The starting design is a nanobody of 121 residues, set against peptide deformylase from the Parcubacteria group.

Target: MKKILQKENSILRKVAQEVPIKEIGSAKIKKIIKEMTEALANEPEGVALAAPQIGYGLRLFIVAKHKLSQEENPLAGGEFLIFINPKILKTSQKKVFLKEGCLSLTGIYKEIWRKEKALIEAYDENGKKFRRGASGLLAEIIQHEVDHLNGILFIDKK

Starting nanobody: QVQLQESGGGLVQPGGSLRLSCAASGRIRYILRMSWFRQAPGKEREFVATAGRSGSSTFYADSVQGRFTVSRDNAKNTVYLQMNSLKPEDTAVYYCAILILGPSVPLPDYWGQGTQVTVSS

Predicted starting complex, target first:
């Protein structure tokens, strides 16, 4: 099982590379996604994870679906949202001031400004392009995880 | 900032009932669980009951199962603890705690100030 890298690891400060479209759905990318899902599921109450956090410099992040639902389900943790080559197309003008932590910054928390809403475009694990409007926790997740792909940590934010 | 306010504590005879409430206010986006804990003098804080986001996700300590009922009003960000068939052993300060999700991990637990429940003749 891959370890979740901490803030001192230089890969978290690099700009991740896009996954070539032809490779989406390949055995290589499927293996990386599996490693990401296993690493996230192993964390107590983990919400989302970006590929650089387990050592892959690729533009890929995942979200635990059950963290977005109304149910706490002990059996949940087998389903994930997959975002490959994500791009934030637009965000709201309205901002919210939110406390954040991170799997890669154990024990560190900071209140920061985030945009209230976001529109994201990405590929799913089958190579299908999609767009998704988000608010609330998912909008925060999208901004937090896309920051990871650009070498930005929440502690850098105002 | 997040604030929790418990109410409903007091003095009650053995066999009696009390209803506690705890309202969460402030910069709250996504409360995953609302829980009750208690601490008797000289003892460690112990879990009592928890309510998840939906009415179907409730859990109880063995010592209160069947006597206490936890419920939650999401519109008011309020959790309730209905305590029936109270015993002297239930005497404690009762604390409300909430778990708020963040984008990567939950935030640290937020705790209320507590409300005293005393069960005595």
């Amino acid at each position: 099982m891959k370890k979740i890298l901490q803030k001192e690891n230089s890969i978290l400060r690099k700009v991740a590379q896009e996954v070539p479209i032809k490779e989406i759905g390949s055995a290589k990318i499927k293996k990386i996604i599996k490693e990401m899902t296993e690493a996230l599921a192993n964390e107590p109450e983990g919400v989302a994870l970006a590929a650089p956090q387990i050592g892959y410099g690729l533009r890929l992040f995942i979200v635990a679906k059950h963290k977005l639902s109304q149910e706490e389900n002990p059996l949940a943790g087998g389903e994930f949202l997959i975002f490959i080559n994500p791009k934030i197309l637009k965000t709201s003008q309205k901002k919210v001031f939110l406390k954040e932590g991170c799997l890669s910054l154990t024990g560190i928390y900071k209140e920061i400004w985030r945009k209230e809403k976001a529109l994201i475009e990405a590929y799913d694990e089958n190579g299908k392009k999609f767009r998704r409007g988000a608010s609330g926790l998912l909008a925060e997740i999208i901004q937090h995880e896309v920051d990871h792909l650009n070498g930005i940590l929440f502690i850098d934010k105002k | 900032q997040v604030q929790l306010q418990e109410s409903g504590g007091g003095l009650v005879q053995p066999g009696g009932s009390l209803r506690l409430s705890c309202a969460a206010s402030g910069r709250i986006r996504y409360i995953l669980r609302m829980s009750w804990f208690r601490q008797a003098p000289g003892k460690e804080r112990e879990f009592v009951a928890t309510a998840g986001r939906s009415g179907s996700s409730t859990f109880y300590a063995d010592s209160v199962q069947g006597r206490f009922t936890v419920s939650r009003d999401n519109a008011k960000n309020t959790v309730y603890l209905q305590m029936n068939s109270l015993k002297p052993e239930d005497t404690a300060v009762y604390y409300c705690a909430i778990l708020i999700l963040g984008p990567s991990v939950p935030l640290p637990d937020y705790w209320g100030q507590g409300t005293q429940v005393t069960v005595s003749s």

All structures and binding outcomes here are computational predictions from modelled complexes, not measurements. Numbering runs sequentially along each chain and follows no antibody scheme.

The binder's CDR3 reaches into a pocket, where its Pro103, Ser104 and Val105 meet the target's Val47, the stretch from Glu100 to Leu103, and the helix carrying His144. CDR1 lies against target Phe97, Leu98 and Leu137, while CDR2 touches target Ser69 and Gln70. Binder Arg27 and Arg33 form salt bridges with target Glu111 and Glu45, respectively. This design is the first incumbent, and each round builds on the incumbent of the moment.

## Round 1: Tyr110Phe

With Tyr110Phe, the modelled complex seems more loosely bound, so Tyr stays. This CDR3 residue only grazes target Lys99, and Phe makes no lasting contact. So faint a contact hardly explains the loss.

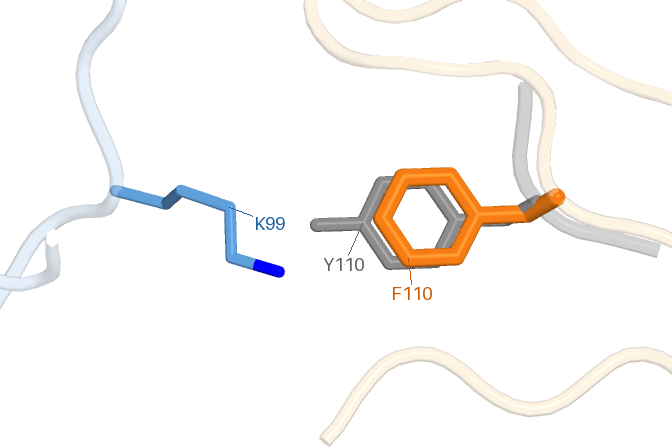
Binder Tyr110Phe near target Lys99, with the old side chain gray, the new one orange and target residues blue. The close-ups each come from a single predicted structure, whose polar contacts are dashed; the text follows the consensus of the predictions, so the two can differ.

## Round 2: Arg53Lys, Ser57Asp, Ser104Ile

Computationally, the binder carrying Arg53Lys, Ser57Asp and Ser104Ile binds far less favorably than the incumbent and is dropped. It has no reliable placement on the target. In the incumbent, Arg53 hydrogen-bonds to the backbone of target Ser69, Ser57 brushes target Glu72, and Ser104 bonds inside the pocket. A branched hydrocarbon at 104 or an acid near Glu72 could each hurt, but the effects cannot be separated.

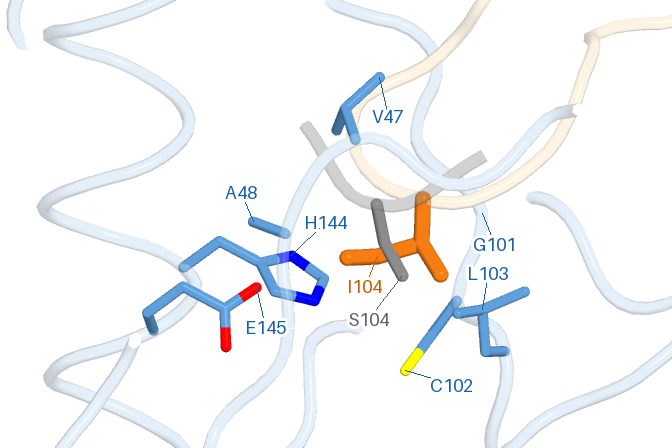
Binder Ser104Ile among target Val47, Cys102, Leu103 and His144.

## Round 3: Leu99Lys, Val105Ser, Leu107Pro

The binder bearing Leu99Lys, Val105Ser and Leu107Pro is predicted to stick far worse than the incumbent, which stays. Of these CDR3 residues, Leu99 has no regular target contact, Val105 rests on target Gly101, Cys102 and Leu103, and Leu107 leans on target Lys99. Three hydrophobic side chains change at once, and the model cannot settle on a pose.

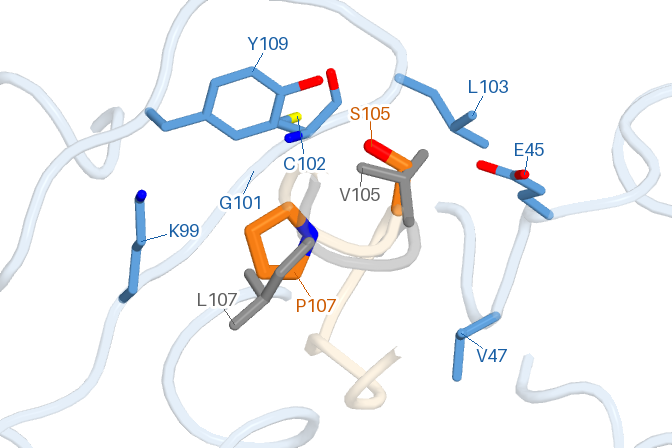
Binder Val105Ser and Leu107Pro beside target Lys99, Gly101, Cys102 and Leu103.

## Round 4: Ser104Ala

For Ser104Ala, the model expects binding to fall, so Ser remains. Ala keeps the backbone hydrogen bond with target Val47 and the contact with target His144. It loses the packing on target Cys102 and the bond to the backbone of target Leu103, which suggests that a side-chain oxygen is useful here.

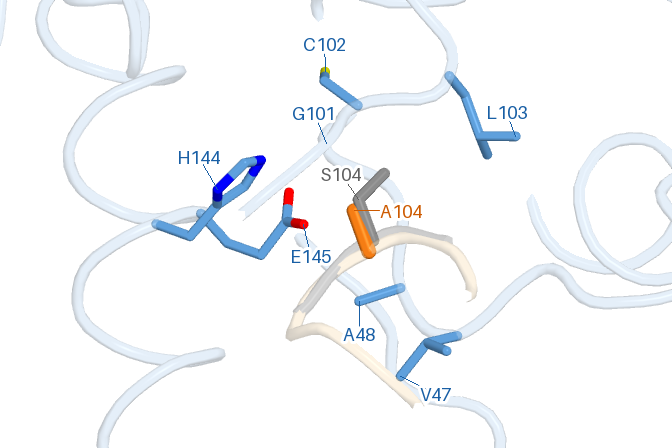
Binder Ser104Ala with target Val47, Cys102, Leu103 and His144.

## Round 5: Leu101Ala

For the Leu101Ala variant, the predicted strength of binding shrinks, and Leu is retained. In CDR3, Leu101 fills space between target Lys67 and Leu137, whereas Ala scarcely reaches Leu137. Binder Tyr30 picks up a contact with target Gln70, apparently too little to replace the lost nonpolar packing.

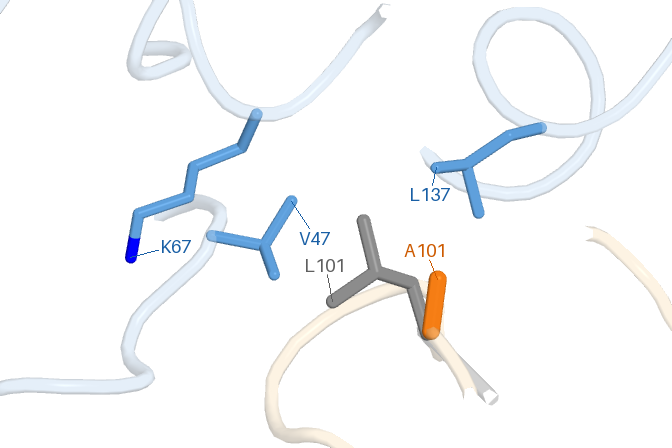
Binder Leu101Ala near target Val47, Lys67 and Leu137.

## Round 6: Tyr110Arg

With Tyr110Arg, the modelled complex seems much more loosely bound, and the incumbent stands. Arg finds no stable partner, and the bridge from binder Arg33 to target Glu45 disappears. A positive charge near target Lys99 may be unwelcome. Since Phe also fares worse, Tyr may help support the binder's own loop.

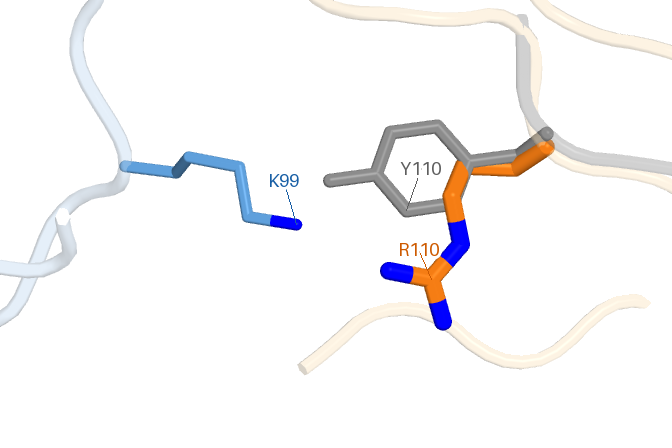
Binder Tyr110Arg near target Lys99.

## Round 7: Leu107Pro

Computationally, the binder carrying Leu107Pro alone binds far less favorably than the incumbent and is set aside. Leu packs against target Lys99, while the Pro variant yields no trustworthy pose. A proline between binder Pro106 and Pro108 probably constrains the loop badly as well as shortening the side chain. This mutation could account for round 3, though that does not clear the other two.

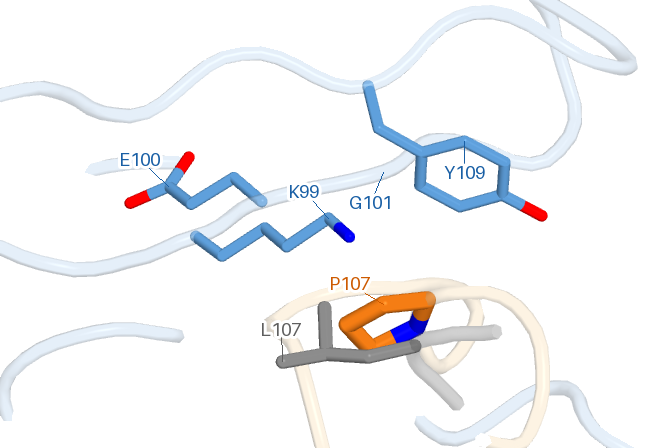
Binder Leu107Pro beside target Lys99, Glu100 and Tyr109.

## Round 8: Ser104Glu

The binder bearing Ser104Glu is predicted to stick better and becomes the incumbent. Glu keeps Ser's bonds to the backbones of target Val47 and Leu103, adds hydrogen bonds to target Gln53 and His148, and packs more widely, including on target Ala48. Binder Leu101 also gains contact with target Val47.

The longer side chain seems to carry its oxygens to polar partners that Ser cannot reach, outweighing the like charge of nearby target Glu145. In this enzyme family, the residues matching target Cys102, His144 and His148 hold the catalytic metal.

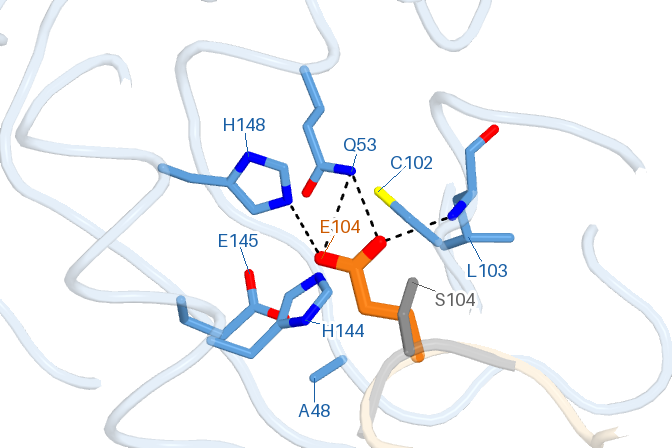
Binder Ser104Glu among target Gln53, Cys102, His144, Glu145 and His148.

## Round 9: Pro108Leu

For Pro108Leu, the model expects binding to fall, so Pro stays. Both residues touch target Tyr109, but contacts vanish elsewhere: binder Tyr30 with target Ser69, binder Arg53 with target Glu72, and binder Val105 with target Cys102. Proline's rigidity may help seat the whole binder.

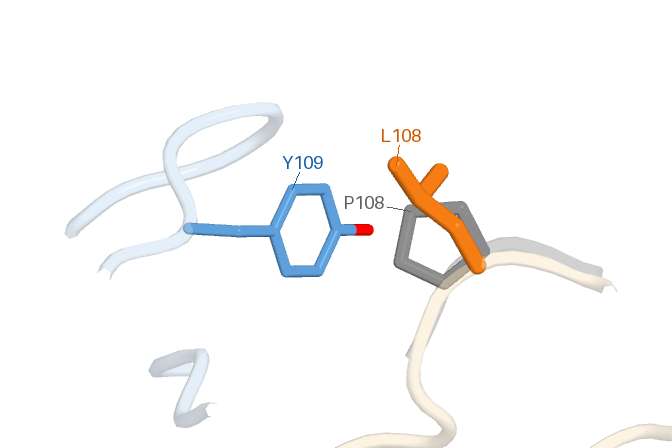
Binder Pro108Leu against target Tyr109.

## Round 10: Pro103Tyr

For the Pro103Tyr variant, predicted binding weakens sharply, and the mutation is discarded. Binder Pro103 nestles among target Glu100, Glu140, Ile141 and His144, while Tyr gives no dependable pose. The ring may be too large, or the loop may need proline's fixed bend.

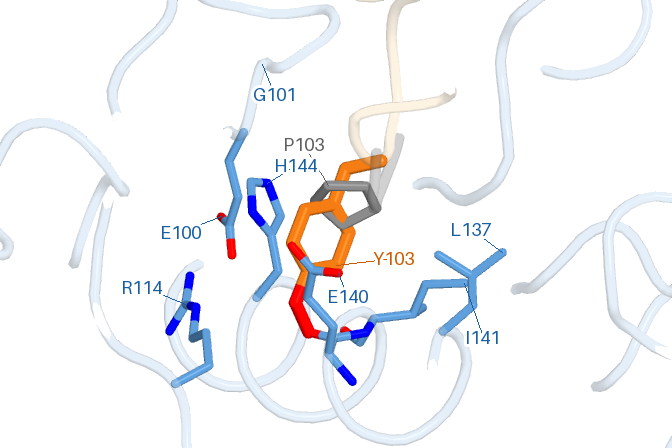
Binder Pro103Tyr among target Glu100, Glu140, Ile141 and His144.

## Round 11: Leu32Val, Leu107His, Pro108Asp

With Leu32Val, Leu107His and Pro108Asp, the modelled complex seems much more loosely bound, and none is kept. In CDR1, Val32 loses Leu's contact with target Glu45, and in CDR3, Asp108 lets go of target Tyr109. His107 gains a hydrogen bond to the backbone of target Lys99 but gives up target Glu100. Binder Arg27 and Arg53 also lose contacts. Packing thins in several places, so no single mutation can take the blame.

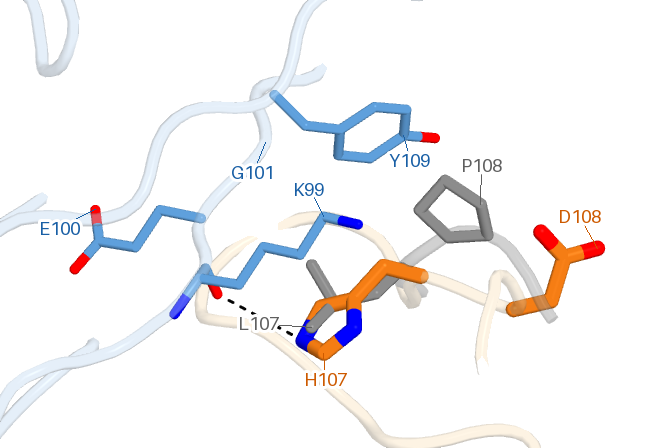
Binder Leu107His and Pro108Asp beside target Lys99, Glu100 and Tyr109.

## Round 12: Pro103Phe

Computationally, the binder carrying Pro103Phe binds far less favorably than the incumbent, so Pro remains. Again, proline's snug fit gives way to an uncertain pose. Phe lacks Tyr's hydroxyl, which points to aromatic bulk or the lost backbone constraint as the shared problem.

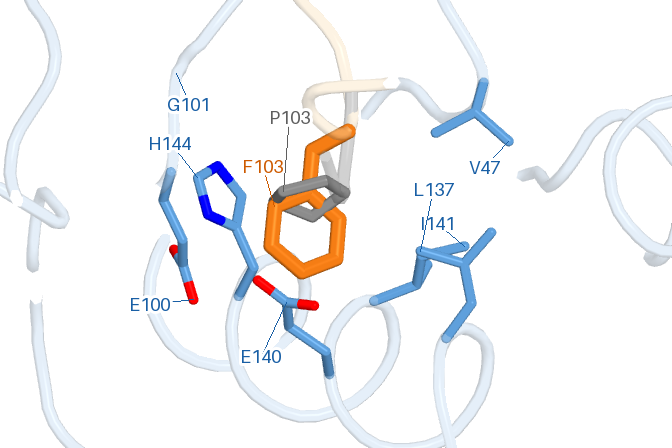
Binder Pro103Phe among target Glu100, Glu140, Ile141 and His144.

## Round 13: Leu32His

The binder bearing Leu32His is predicted to stick about as well as the incumbent, which keeps its place. His trades packing on target Glu45 for glancing contacts with target Glu45, His66 and Lys67, and binder Arg53 loses its backbone bond with target Glu72. Neither contact looks essential.

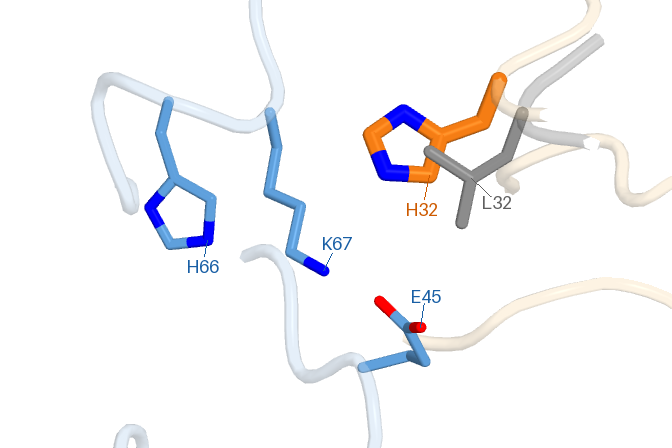
Binder Leu32His near target Glu45, His66 and Lys67.

## Round 14: Leu107Ile

For Leu107Ile, the model expects binding to fall, and Leu stays. Ile touches the same target residues, Lys99, Glu100 and Tyr109, so local contacts do not explain the result. Branching closer to the backbone may shift the loop, since binder Arg27 loses target Phe97 and binder Arg53 loses target Glu72.

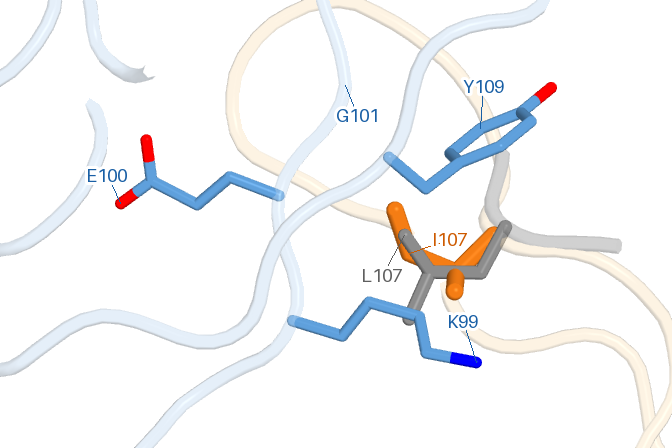
Binder Leu107Ile beside target Lys99, Glu100 and Tyr109.

## Round 15: Arg29Tyr

For the Arg29Tyr variant, the predicted strength of binding grows, making it the incumbent. In CDR1, Arg packs on target Leu98 and Glu140, while Tyr covers target Leu98, Gly136 and Leu137. A flat ring plausibly suits that nonpolar patch better than a flexible, charged chain.

Binder Arg27 shifts from target Phe97 to Val96 and Leu98, near the like charge of Lys94. The gain comes even though binder Tyr30 leaves target Leu137 and binder Arg33 loses its bridge to target Glu45. That bridge therefore seems dispensable, and an unlikely sole explanation for round 6.

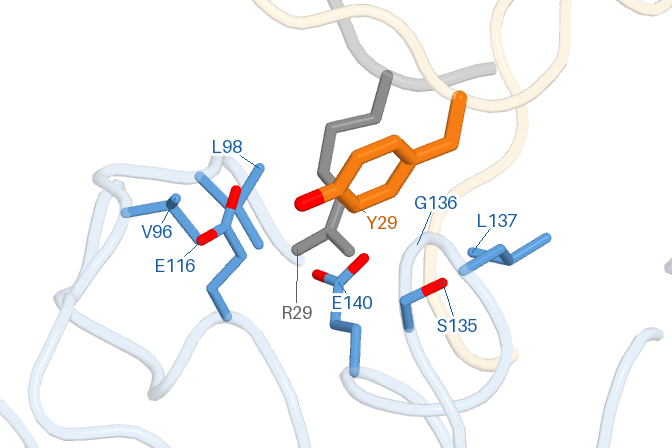
Binder Arg29Tyr over target Leu98, Gly136, Leu137 and Glu140.

## Round 16: Leu32Asp, Val105Gly, Pro106Thr

With Leu32Asp, Val105Gly and Pro106Thr, the modelled complex seems much more loosely bound, and the incumbent holds. No convincing pose emerges. Binder Leu32 and Pro106 both rest on target Glu45, which could repel Asp. Gly removes the side chain covering target Gly101 to Leu103 and, along with Thr, probably loosens CDR3. Any of these could contribute.

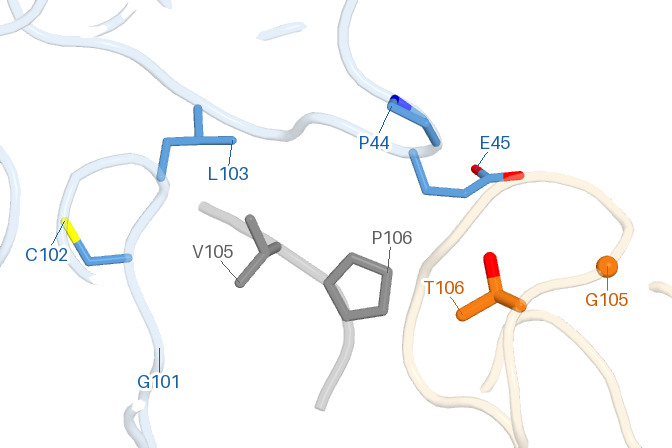
Binder Val105Gly and Pro106Thr, laid onto the earlier design's pose, near target Glu45, Gly101, Cys102 and Leu103.

## Round 17: Tyr30Ile, Gly55Arg, Val105Ile

Computationally, the binder carrying Tyr30Ile, Gly55Arg and Val105Ile binds more favorably than the incumbent and replaces it. Tyr30 lies on target Lys67, Ser69 and Gln70, whereas Ile30 meets target Leu68, Ser69 and Leu137. Ile105 keeps Val's partners with one more carbon, and binder Leu101 gains packing on target Leu137. CDR2 position 55 has no consistent target contact as either Gly or Arg. Fuller hydrophobic packing is a reasonable reading, but no mutation is tested alone.

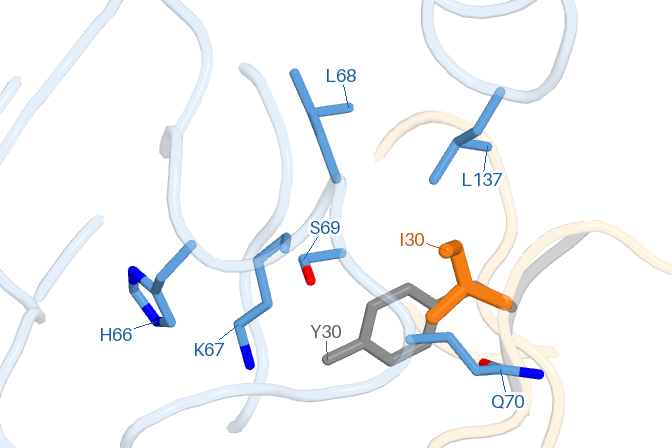
Binder Tyr30Ile among target Lys67, Leu68, Ser69, Gln70 and Leu137.

## What the predictions favor

The best design overall carries Arg29Tyr, Tyr30Ile, Gly55Arg, Ser104Glu and Val105Ile. It is predicted to bind far better than the start, with a confidently modelled interface.

Final nanobody: QVQLQESGGGLVQPGGSLRLSCAASGRIYIILRMSWFRQAPGKEREFVATAGRSRSSTFYADSVQGRFTVSRDNAKNTVYLQMNSLKPEDTAVYYCAILILGPEIPLPDYWGQGTQVTVSS

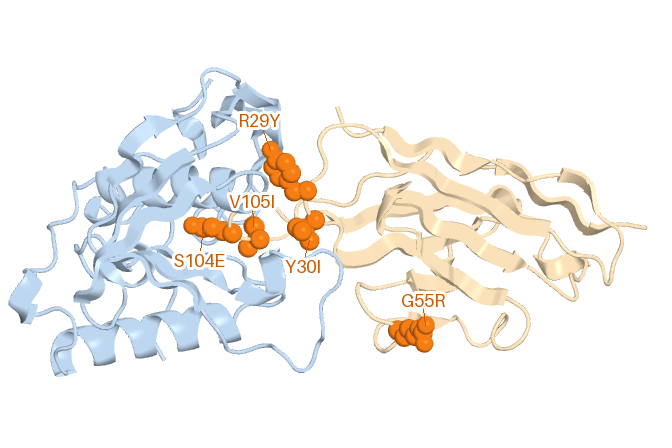
The whole final complex, with the target pale blue, the binder pale orange and side chains that differ from the start as orange spheres.

The predictions favor a CDR3 that places Glu104 within hydrogen-bonding reach of target Gln53, His144 and His148, with compact Pro103 on one side and hydrophobic Val or Ile105 on the other. Around target Leu137, they favor nonpolar cover from binder Tyr29 and Leu101, and possibly Ile30. They also prefer binder Leu107, Pro108 and Tyr110, where even conservative swaps at 107 and 110 weaken predicted binding. Binder position 32 accepts Leu or His.

On the binder, the predictions count against aromatic rings at 103, Ala at 101 or 104, Pro at 107 and Arg at 110. Combinations that strip the hydrophobic side chain from 105 also fare poorly, although that position's own share is unresolved.